Editing a minibinder against a mycobacterial STAS domain protein

The target was a STAS domain-containing protein from Mycobacteriaceae. Its site was mostly helical, with nonpolar and aromatic side chains bordered by polar and charged ones.

Target sequence: MPVASTVQLHVDLPAADEVRRCGRAVFTAQELSDARMLITVQGDVDATNRQELGRFIQRHTRVSKQLILDLTAVDFFGSQAFTALYYVSVQCARRDTDWMVVAGRTVRRVLGICDPHGELPVVAEFGAALARLDHVAKCRHAVAWGE

Starting binder, 94 residues: NSEFLKNLSKEDREEIEKFQKELQELDKIFSALFEEFMRVKERKKKLKKKDSEKNKKLEKELKILRKELRRVILEMVDLFFDKFEFEDEIEARQ

Predicted starting complex, target first:
Amino acid sequence: MPVASTVQLHVDLPAADEVRRCGRAVFTAQELSDARMLITVQGDVDATNRQELGRFIQRHTRVSKQLILDLTAVDFFGSQAFTALYYVSVQCARRDTDWMVVAGRTVRRVLGICDPHGELPVVAEFGAALARLDHVAKCRHAVAWGE
Amino acid sequence: NSEFLKNLSKEDREEIEKFQKELQELDKIFSALFEEFMRVKERKKKLKKKDSEKNKKLEKELKILRKELRRVILEMVDLFFDKFEFEDEIEARQ
């Protein structure tokens, strides 16, 4: 099964700008627009690859104002892999990057234990992430011009 | 990156190994807390309605374990930042 060469996204999107295999996971990065980056993770995220996931996300969000982190194709999400999400949260806050996590059942089980108060910006569906980021962008634009 | 590792001074290599050892110790603590959380949660799930005092006791234990899990998570994240910043400083020297 050629995981690294073929990635099925739940939305028809252009081909990935970068694909990286790290341990038992495949990370993809794809620019949806000049301001919006999509990062998709497939496979297993655990202690062996969580730091590289953080670096991969950081590399691909340096100039992007918005990030969608799609974890719906994650087969295994180790409890320590949660630290990668929190690291991304801090990096996004430092860079003033708006972001959303799209989480399937596997990741949501870990979040129910590790992020019970919902500090991470998580939605269950890709379309909800788009709608939320569109709303935030409109709010930022209104504030900037209202000043 | 093996090229990055080959160019490290002894002192820089020792500092990176210290970060890795500390992360490994935190991983062990996190795993133990997570397993205990799951055990207590399973016990609570099996309680009958008439066991309200036991239910309250187990819920209090879950709250304590969640707080400890969060503390360990934040320590690991702080250590990630420190390690990445140190590695960036090394790379900038080269």

The binder met the site with its second and third helices. All structures and outcomes, whether gains, losses or no change, were computational predictions rather than measurements. Each trial edited the working design, the best so far, and was compared with it.

Trial 1 made F34->L + M76->F + E85->D, and the modelled interface deteriorated. In helix 2, F34 had rested against target S79 and I113. In helix 3, M76 had lain on target T83, while E85 only grazed target R94. The variant could not be placed reliably on the target. A smaller side chain at 34 or a rigid ring at 76 may have fitted poorly, but the effects could not be separated.

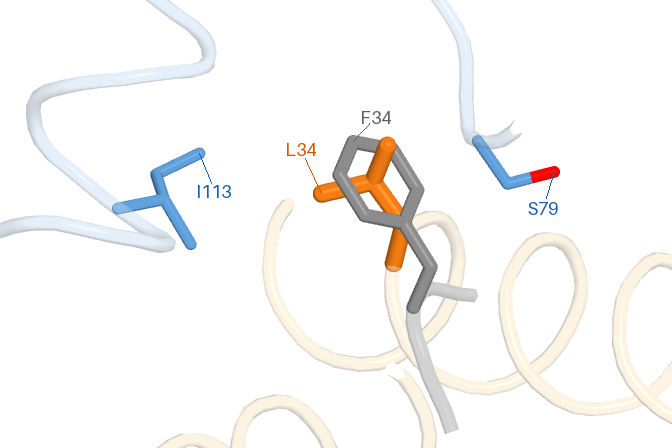
F34->L near target S79 and I113, with the old side chain gray, the new one orange and target residues blue. The close-ups each come from a single predicted structure, whose polar contacts are dashed; only those that persist from model to model count as bonds in the text.

Trial 2, M76->E, left the modelled interface essentially unchanged. The glutamate kept the methionine's contact with target T83 and added a salt bridge to target R50. Burying part of a charged group costs hydration, which may have cancelled the benefit of the new pair. The starting sequence remained the working design.

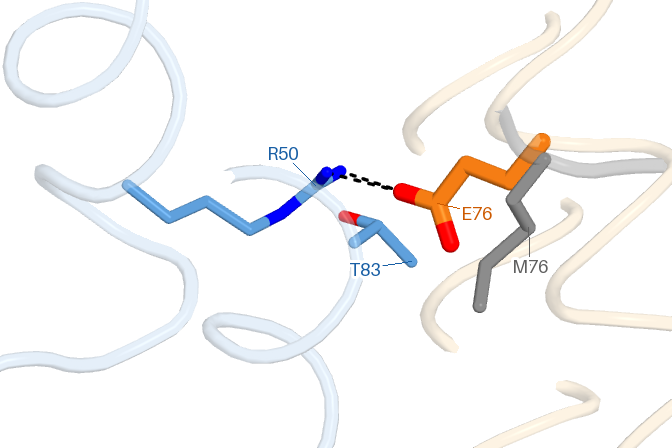
M76->E beside target R50 and T83.

With F30->L + R70->K in trial 3, the modelled interface improved greatly. F30, in helix 2, had touched target S79, Q80 and C114, whereas leucine touched only Q80. In helix 3, lysine preserved the arginine's salt bridge to target E119. Elsewhere, binder D88 gained a salt bridge to target R55, and binder K83 no longer sat close to that like charge. The smaller leucine may have let the helices settle into a better charge arrangement, although neither edit was tested alone. Both entered the working design.

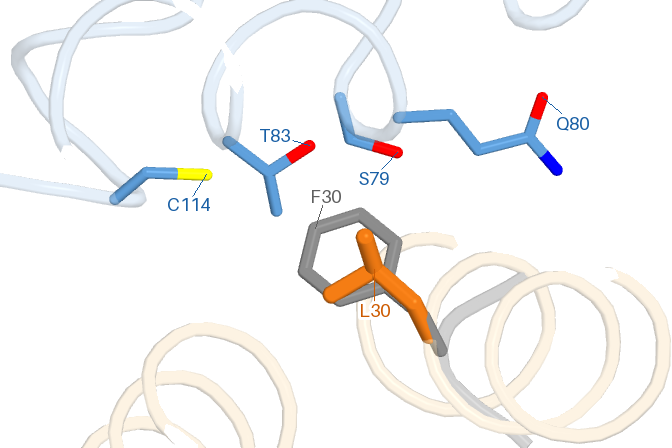
F30->L among target S79, Q80, T83 and C114.

Trial 4 combined L23->E + D27->E + L30->S in helix 2. The modelled interface deteriorated sharply. L23 had only brushed target R50 and Q51, but D27 had formed a salt bridge with R50 and both a backbone hydrogen bond and side-chain contact with target Q80, which L30 also touched. No dependable binding arrangement emerged for the variant. Glutamate kept the charge at 27 but lengthened its reach, and serine removed nonpolar surface at 30; either could have disturbed this cluster.

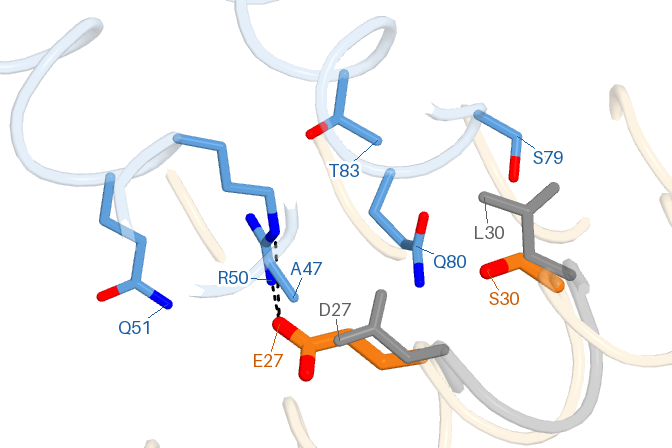
D27->E and L30->S near target R50, Q51, S79 and Q80.

In trial 5, E87->R caused a large deterioration of the modelled interface. The helix 3 glutamate had paired with target R55, and arginine put a positive charge beside it instead. Binder K83 also lost contact with target Q51. Exchanging attraction for repulsion was the likely cause.

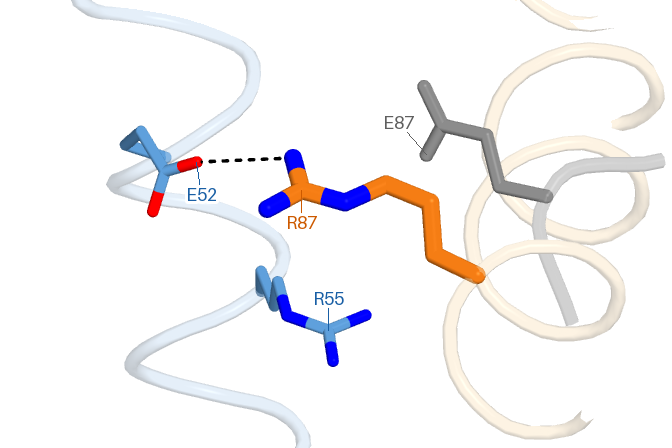
E87->R near target E52 and R55.

Trial 6 made M38->L in helix 2, and the modelled interface held roughly steady. Both side chains lay against target I113, suggesting that either nonpolar shape suited this contact. The working design kept methionine.

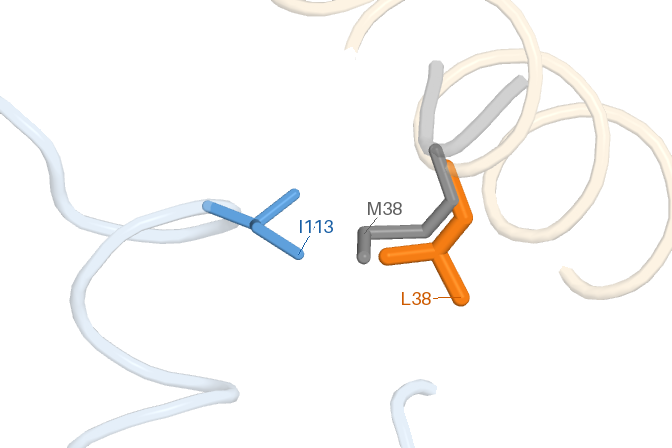
M38->L beside target I113.

After F84->L in trial 7, the modelled interface deteriorated markedly. The helix 3 phenylalanine had nestled against target Q51, R55 and Y87, and with leucine the binder's position became uncertain. An aromatic ring offers a broad, flat face to arginine and tyrosine side chains, which a smaller, branched leucine probably could not replace.

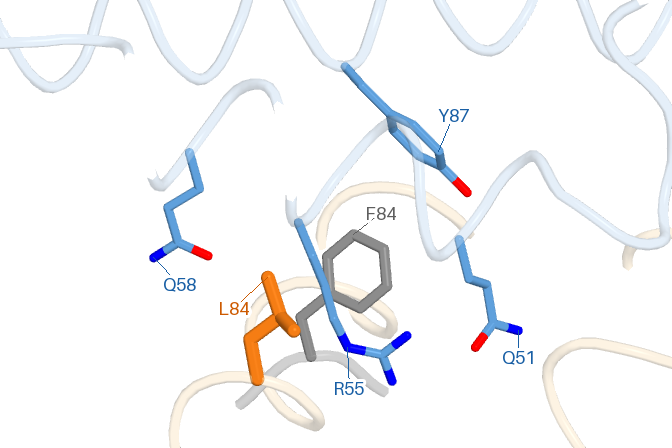
F84->L among target Q51, R55, Q58 and Y87.

Trial 8 brought together M38->L + K70->R + F81->L, and the modelled interface deteriorated substantially. L38 still touched target I113. R70 kept the salt bridge to target E119 and added a hydrogen bond to target Y86. In helix 3, F81 had spanned target Y87, V90, Q91 and R94, but leucine reached only the first two, and binder V77 lost its contact with target Y87. Since M38->L alone had made little difference, the lost ring was a plausible cause, though the return to arginine at 70 could also have contributed.

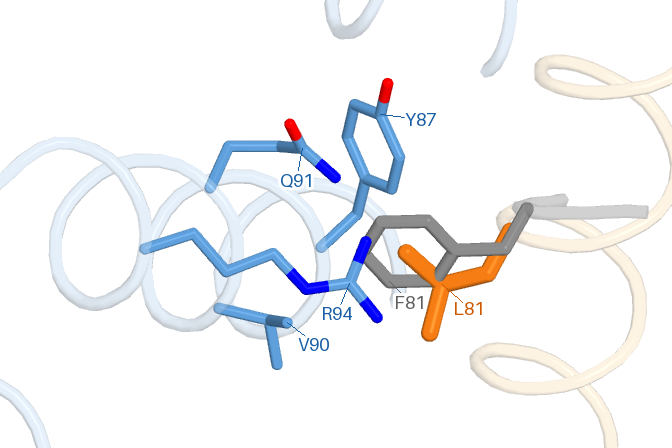
F81->L facing target Y87, V90, Q91 and R94.

For trial 9, D27->K + L30->A + S31->A, the modelled interface deteriorated severely. These helix 2 residues had all engaged target Q80, S31 through a hydrogen bond, and D27 had also paired with target R50. The variant found no convincing placement. Lysine would be expected to repel R50, while the alanines removed a nonpolar contact and a hydroxyl group. As in trial 4, the loss could not be assigned to one position.

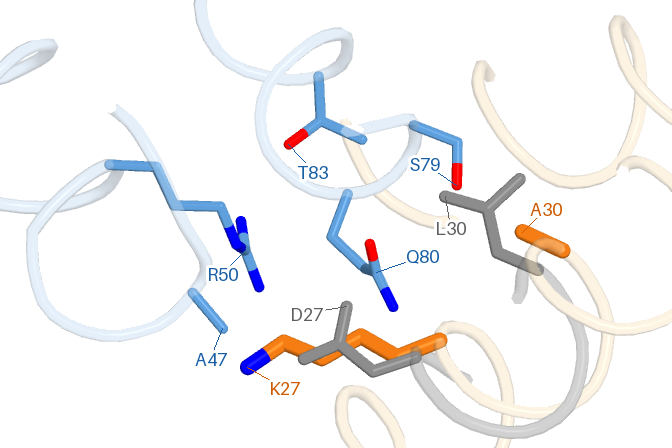
D27->K and L30->A near target R50, S79, Q80 and T83.

Trial 10 introduced R66->K + F81->Y + E87->Y in helix 3. A large deterioration of the modelled interface followed. R66 had hydrogen-bonded to the backbone of target G112 and rested on target P116, F81 had covered the patch around target V90, and E87 had paired with target R55. New contacts could not be read because the binder's position was unreliable. Removing the acid at 87 may have mattered, consistent with trial 5, but the shorter side chain at 66 and the added hydroxyl at 81 remained possible causes.

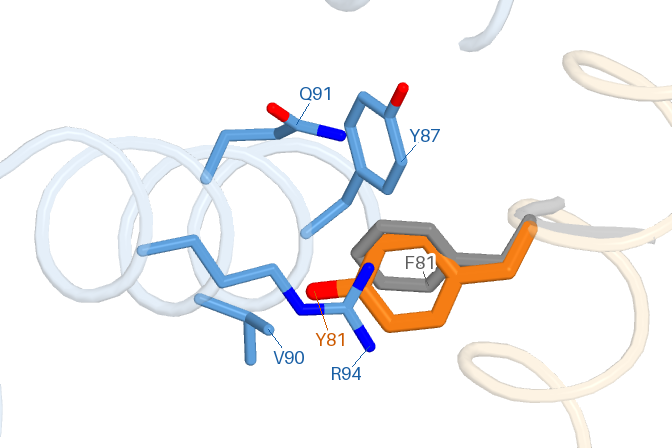
F81->Y, with the variant laid onto the earlier design's pose, near target Y87, V90, Q91 and R94.

In trial 11, F80->M improved the modelled interface. The helix 3 phenylalanine had touched target R50, Q51, T83 and Y87, while methionine touched only Y87. Binder F34 gained contact with target V110, and binder F84 gained a backbone hydrogen bond with target R55. Against that, binder S31 lost its hydrogen bond to target Q80 and binder K83 lost contact with target Q51. The local contacts did not explain the gain; perhaps the slender, flexible methionine let its neighbours seat better. It joined the working design.

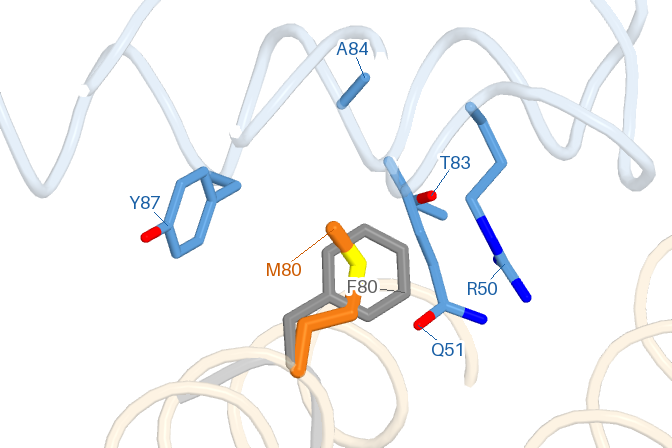
F80->M among target R50, Q51, T83, A84 and Y87.

Trial 12 made R66->W + M76->E + M80->H, and the modelled interface deteriorated heavily. R66 had engaged target G112 and P116, while M76 and M80 had rested on target T83 and Y87, respectively. The variant had no well-defined position on the target. M76->E had been tolerated in the starting design, so suspicion fell more on the bulky tryptophan or the polar histidine ring, without either being isolated.

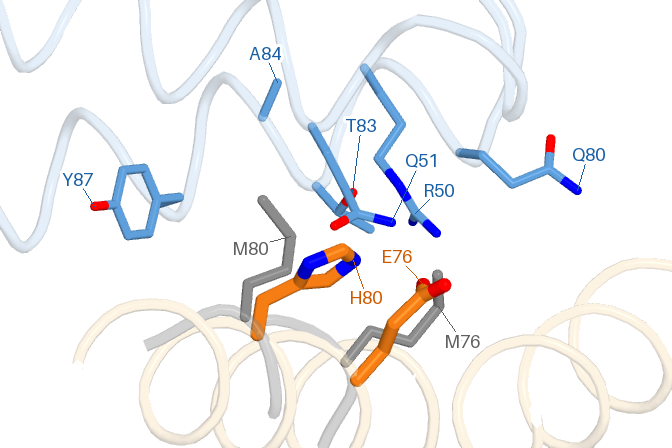
M80->H and M76->E, with the variant laid onto the earlier design's pose, near target R50, Q51, T83 and Y87.

Trial 13 repeated E87->R, now alongside M80, and the modelled interface deteriorated strongly. The arginine touched target R55, but a like-charge pairing had again replaced the salt bridge. Binder V77 gained contact with target V90, while binder D27 lost its hold on target Q80 and binder F34 lost target V110. The same result in two backgrounds supported repulsion as the explanation.

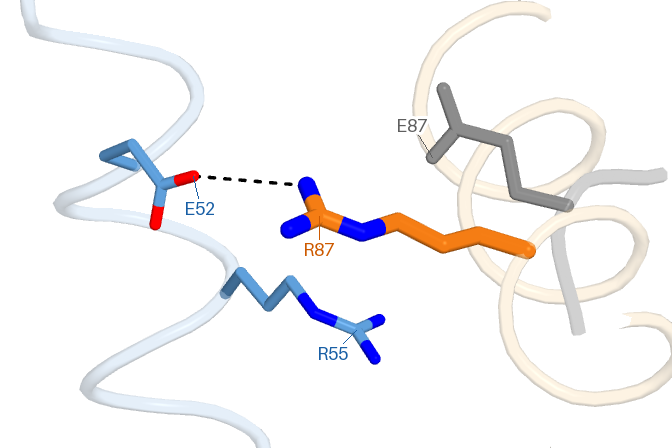
E87->R beside target R55 and E52.

With F34->V + V77->M in trial 14, the modelled interface deteriorated by a wide margin. F34 had reached target S79, V110, I113 and C114, of which valine kept only S79. In helix 3, V77 had sat on target T83, Y86 and Y87, whereas methionine met Y86 and V90. The binder shifted: its M80 and F84 reached target V90 and its S31 hydrogen-bonded to target S79, but D27 lost target Q80 and L30 lost target S79. Less bulk at 34 and more length at 77 may together have moved the helices out of register.

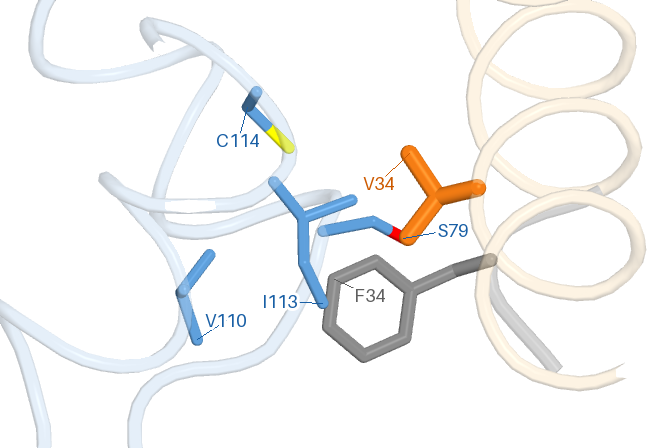
F34->V facing target S79, V110, I113 and C114.

Trial 15 combined L8->A + K41->E + R66->Q, and the modelled interface improved. Position 8, in a loop, and position 41, in helix 2, made no lasting target contact before or after. Glutamine at 66 stayed against target P116 and hydrogen-bonded to the backbone of target I113, where arginine had used G112. Binder M80 gained contact with target R50, and binder M38 lost target I113. A neutral amide may have suited this stretch of backbone, but indirect effects of the other edits were also possible. All three passed into the working design.

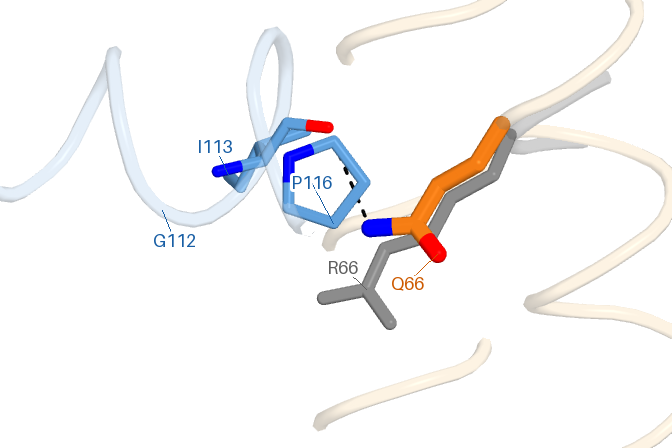
R66->Q near target G112, I113 and P116.

Trial 16, F37->L + F84->W, led to a deterioration of the modelled interface. In helix 2, L37 kept contact with target I113 and added C114. W84 retained the phenylalanine's contacts and added target G54, while binder F34 reached target G78 and binder M38 regained target I113. However, binder D27 and L30 stopped resting against target Q80, and the backbone hydrogen bond from D27 to Q80 gave way to a different one. The larger ring may have displaced the binder, though the edit at 37 could have been responsible instead. Neither was kept.

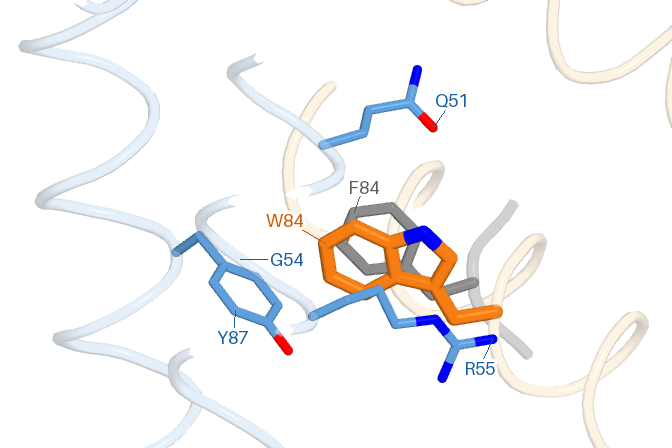
F84->W among target Q51, G54, R55 and Y87.

The best design came from trial 15 and carried L8->A + F30->L + K41->E + R66->Q + R70->K + F80->M. Its modelled interface was greatly improved over the start and was predicted with confidence.

Final sequence: NSEFLKNASKEDREEIEKFQKELQELDKILSALFEEFMRVEERKKKLKKKDSEKNKKLEKELKILQKELKRVILEMVDLMFDKFEFEDEIEARQ

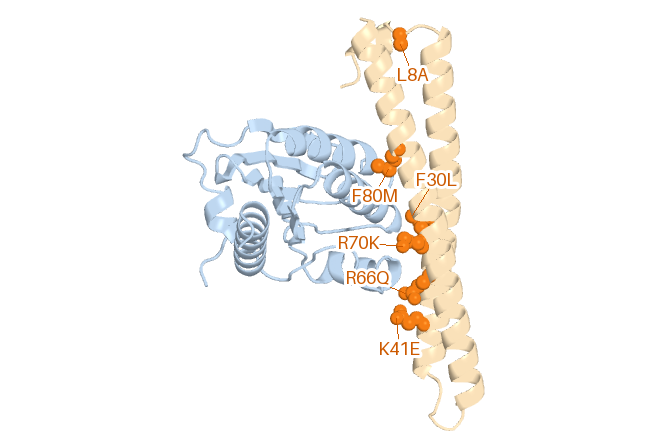
The final complex, with the target pale blue, the binder pale orange and side chains that differ from the start as orange spheres.

For this target, the predictions favored a nonpolar core with matched charges around it. Binder I73, L74, M76 and V77 covered target F82, T83, Y86 and Y87, while F34 and F37 met the patch around target I113. Phenylalanine was preferred over leucine at 84, against target Q51, R55 and Y87. Keeping it at 34 and 81 also looked prudent, although those positions were only changed in combinations. Methionine was preferred over phenylalanine at 80, and the best design had leucine at 30, so larger side chains and more contacts were no guarantee of improvement.

At the edges, the predictions favored acids at binder 87 and 88 facing target R55, aspartate at 27 facing target R50, lysine at 70 facing target E119, and a hydrogen-bonding glutamine at 66. Of these, only 87 was tested alone. Positions 38 and 76 tolerated leucine and glutamate, respectively. The changes to avoid were a positive charge at 87, leucine at 84, and joint disruption of binder 27 and 30 around target R50 and Q80.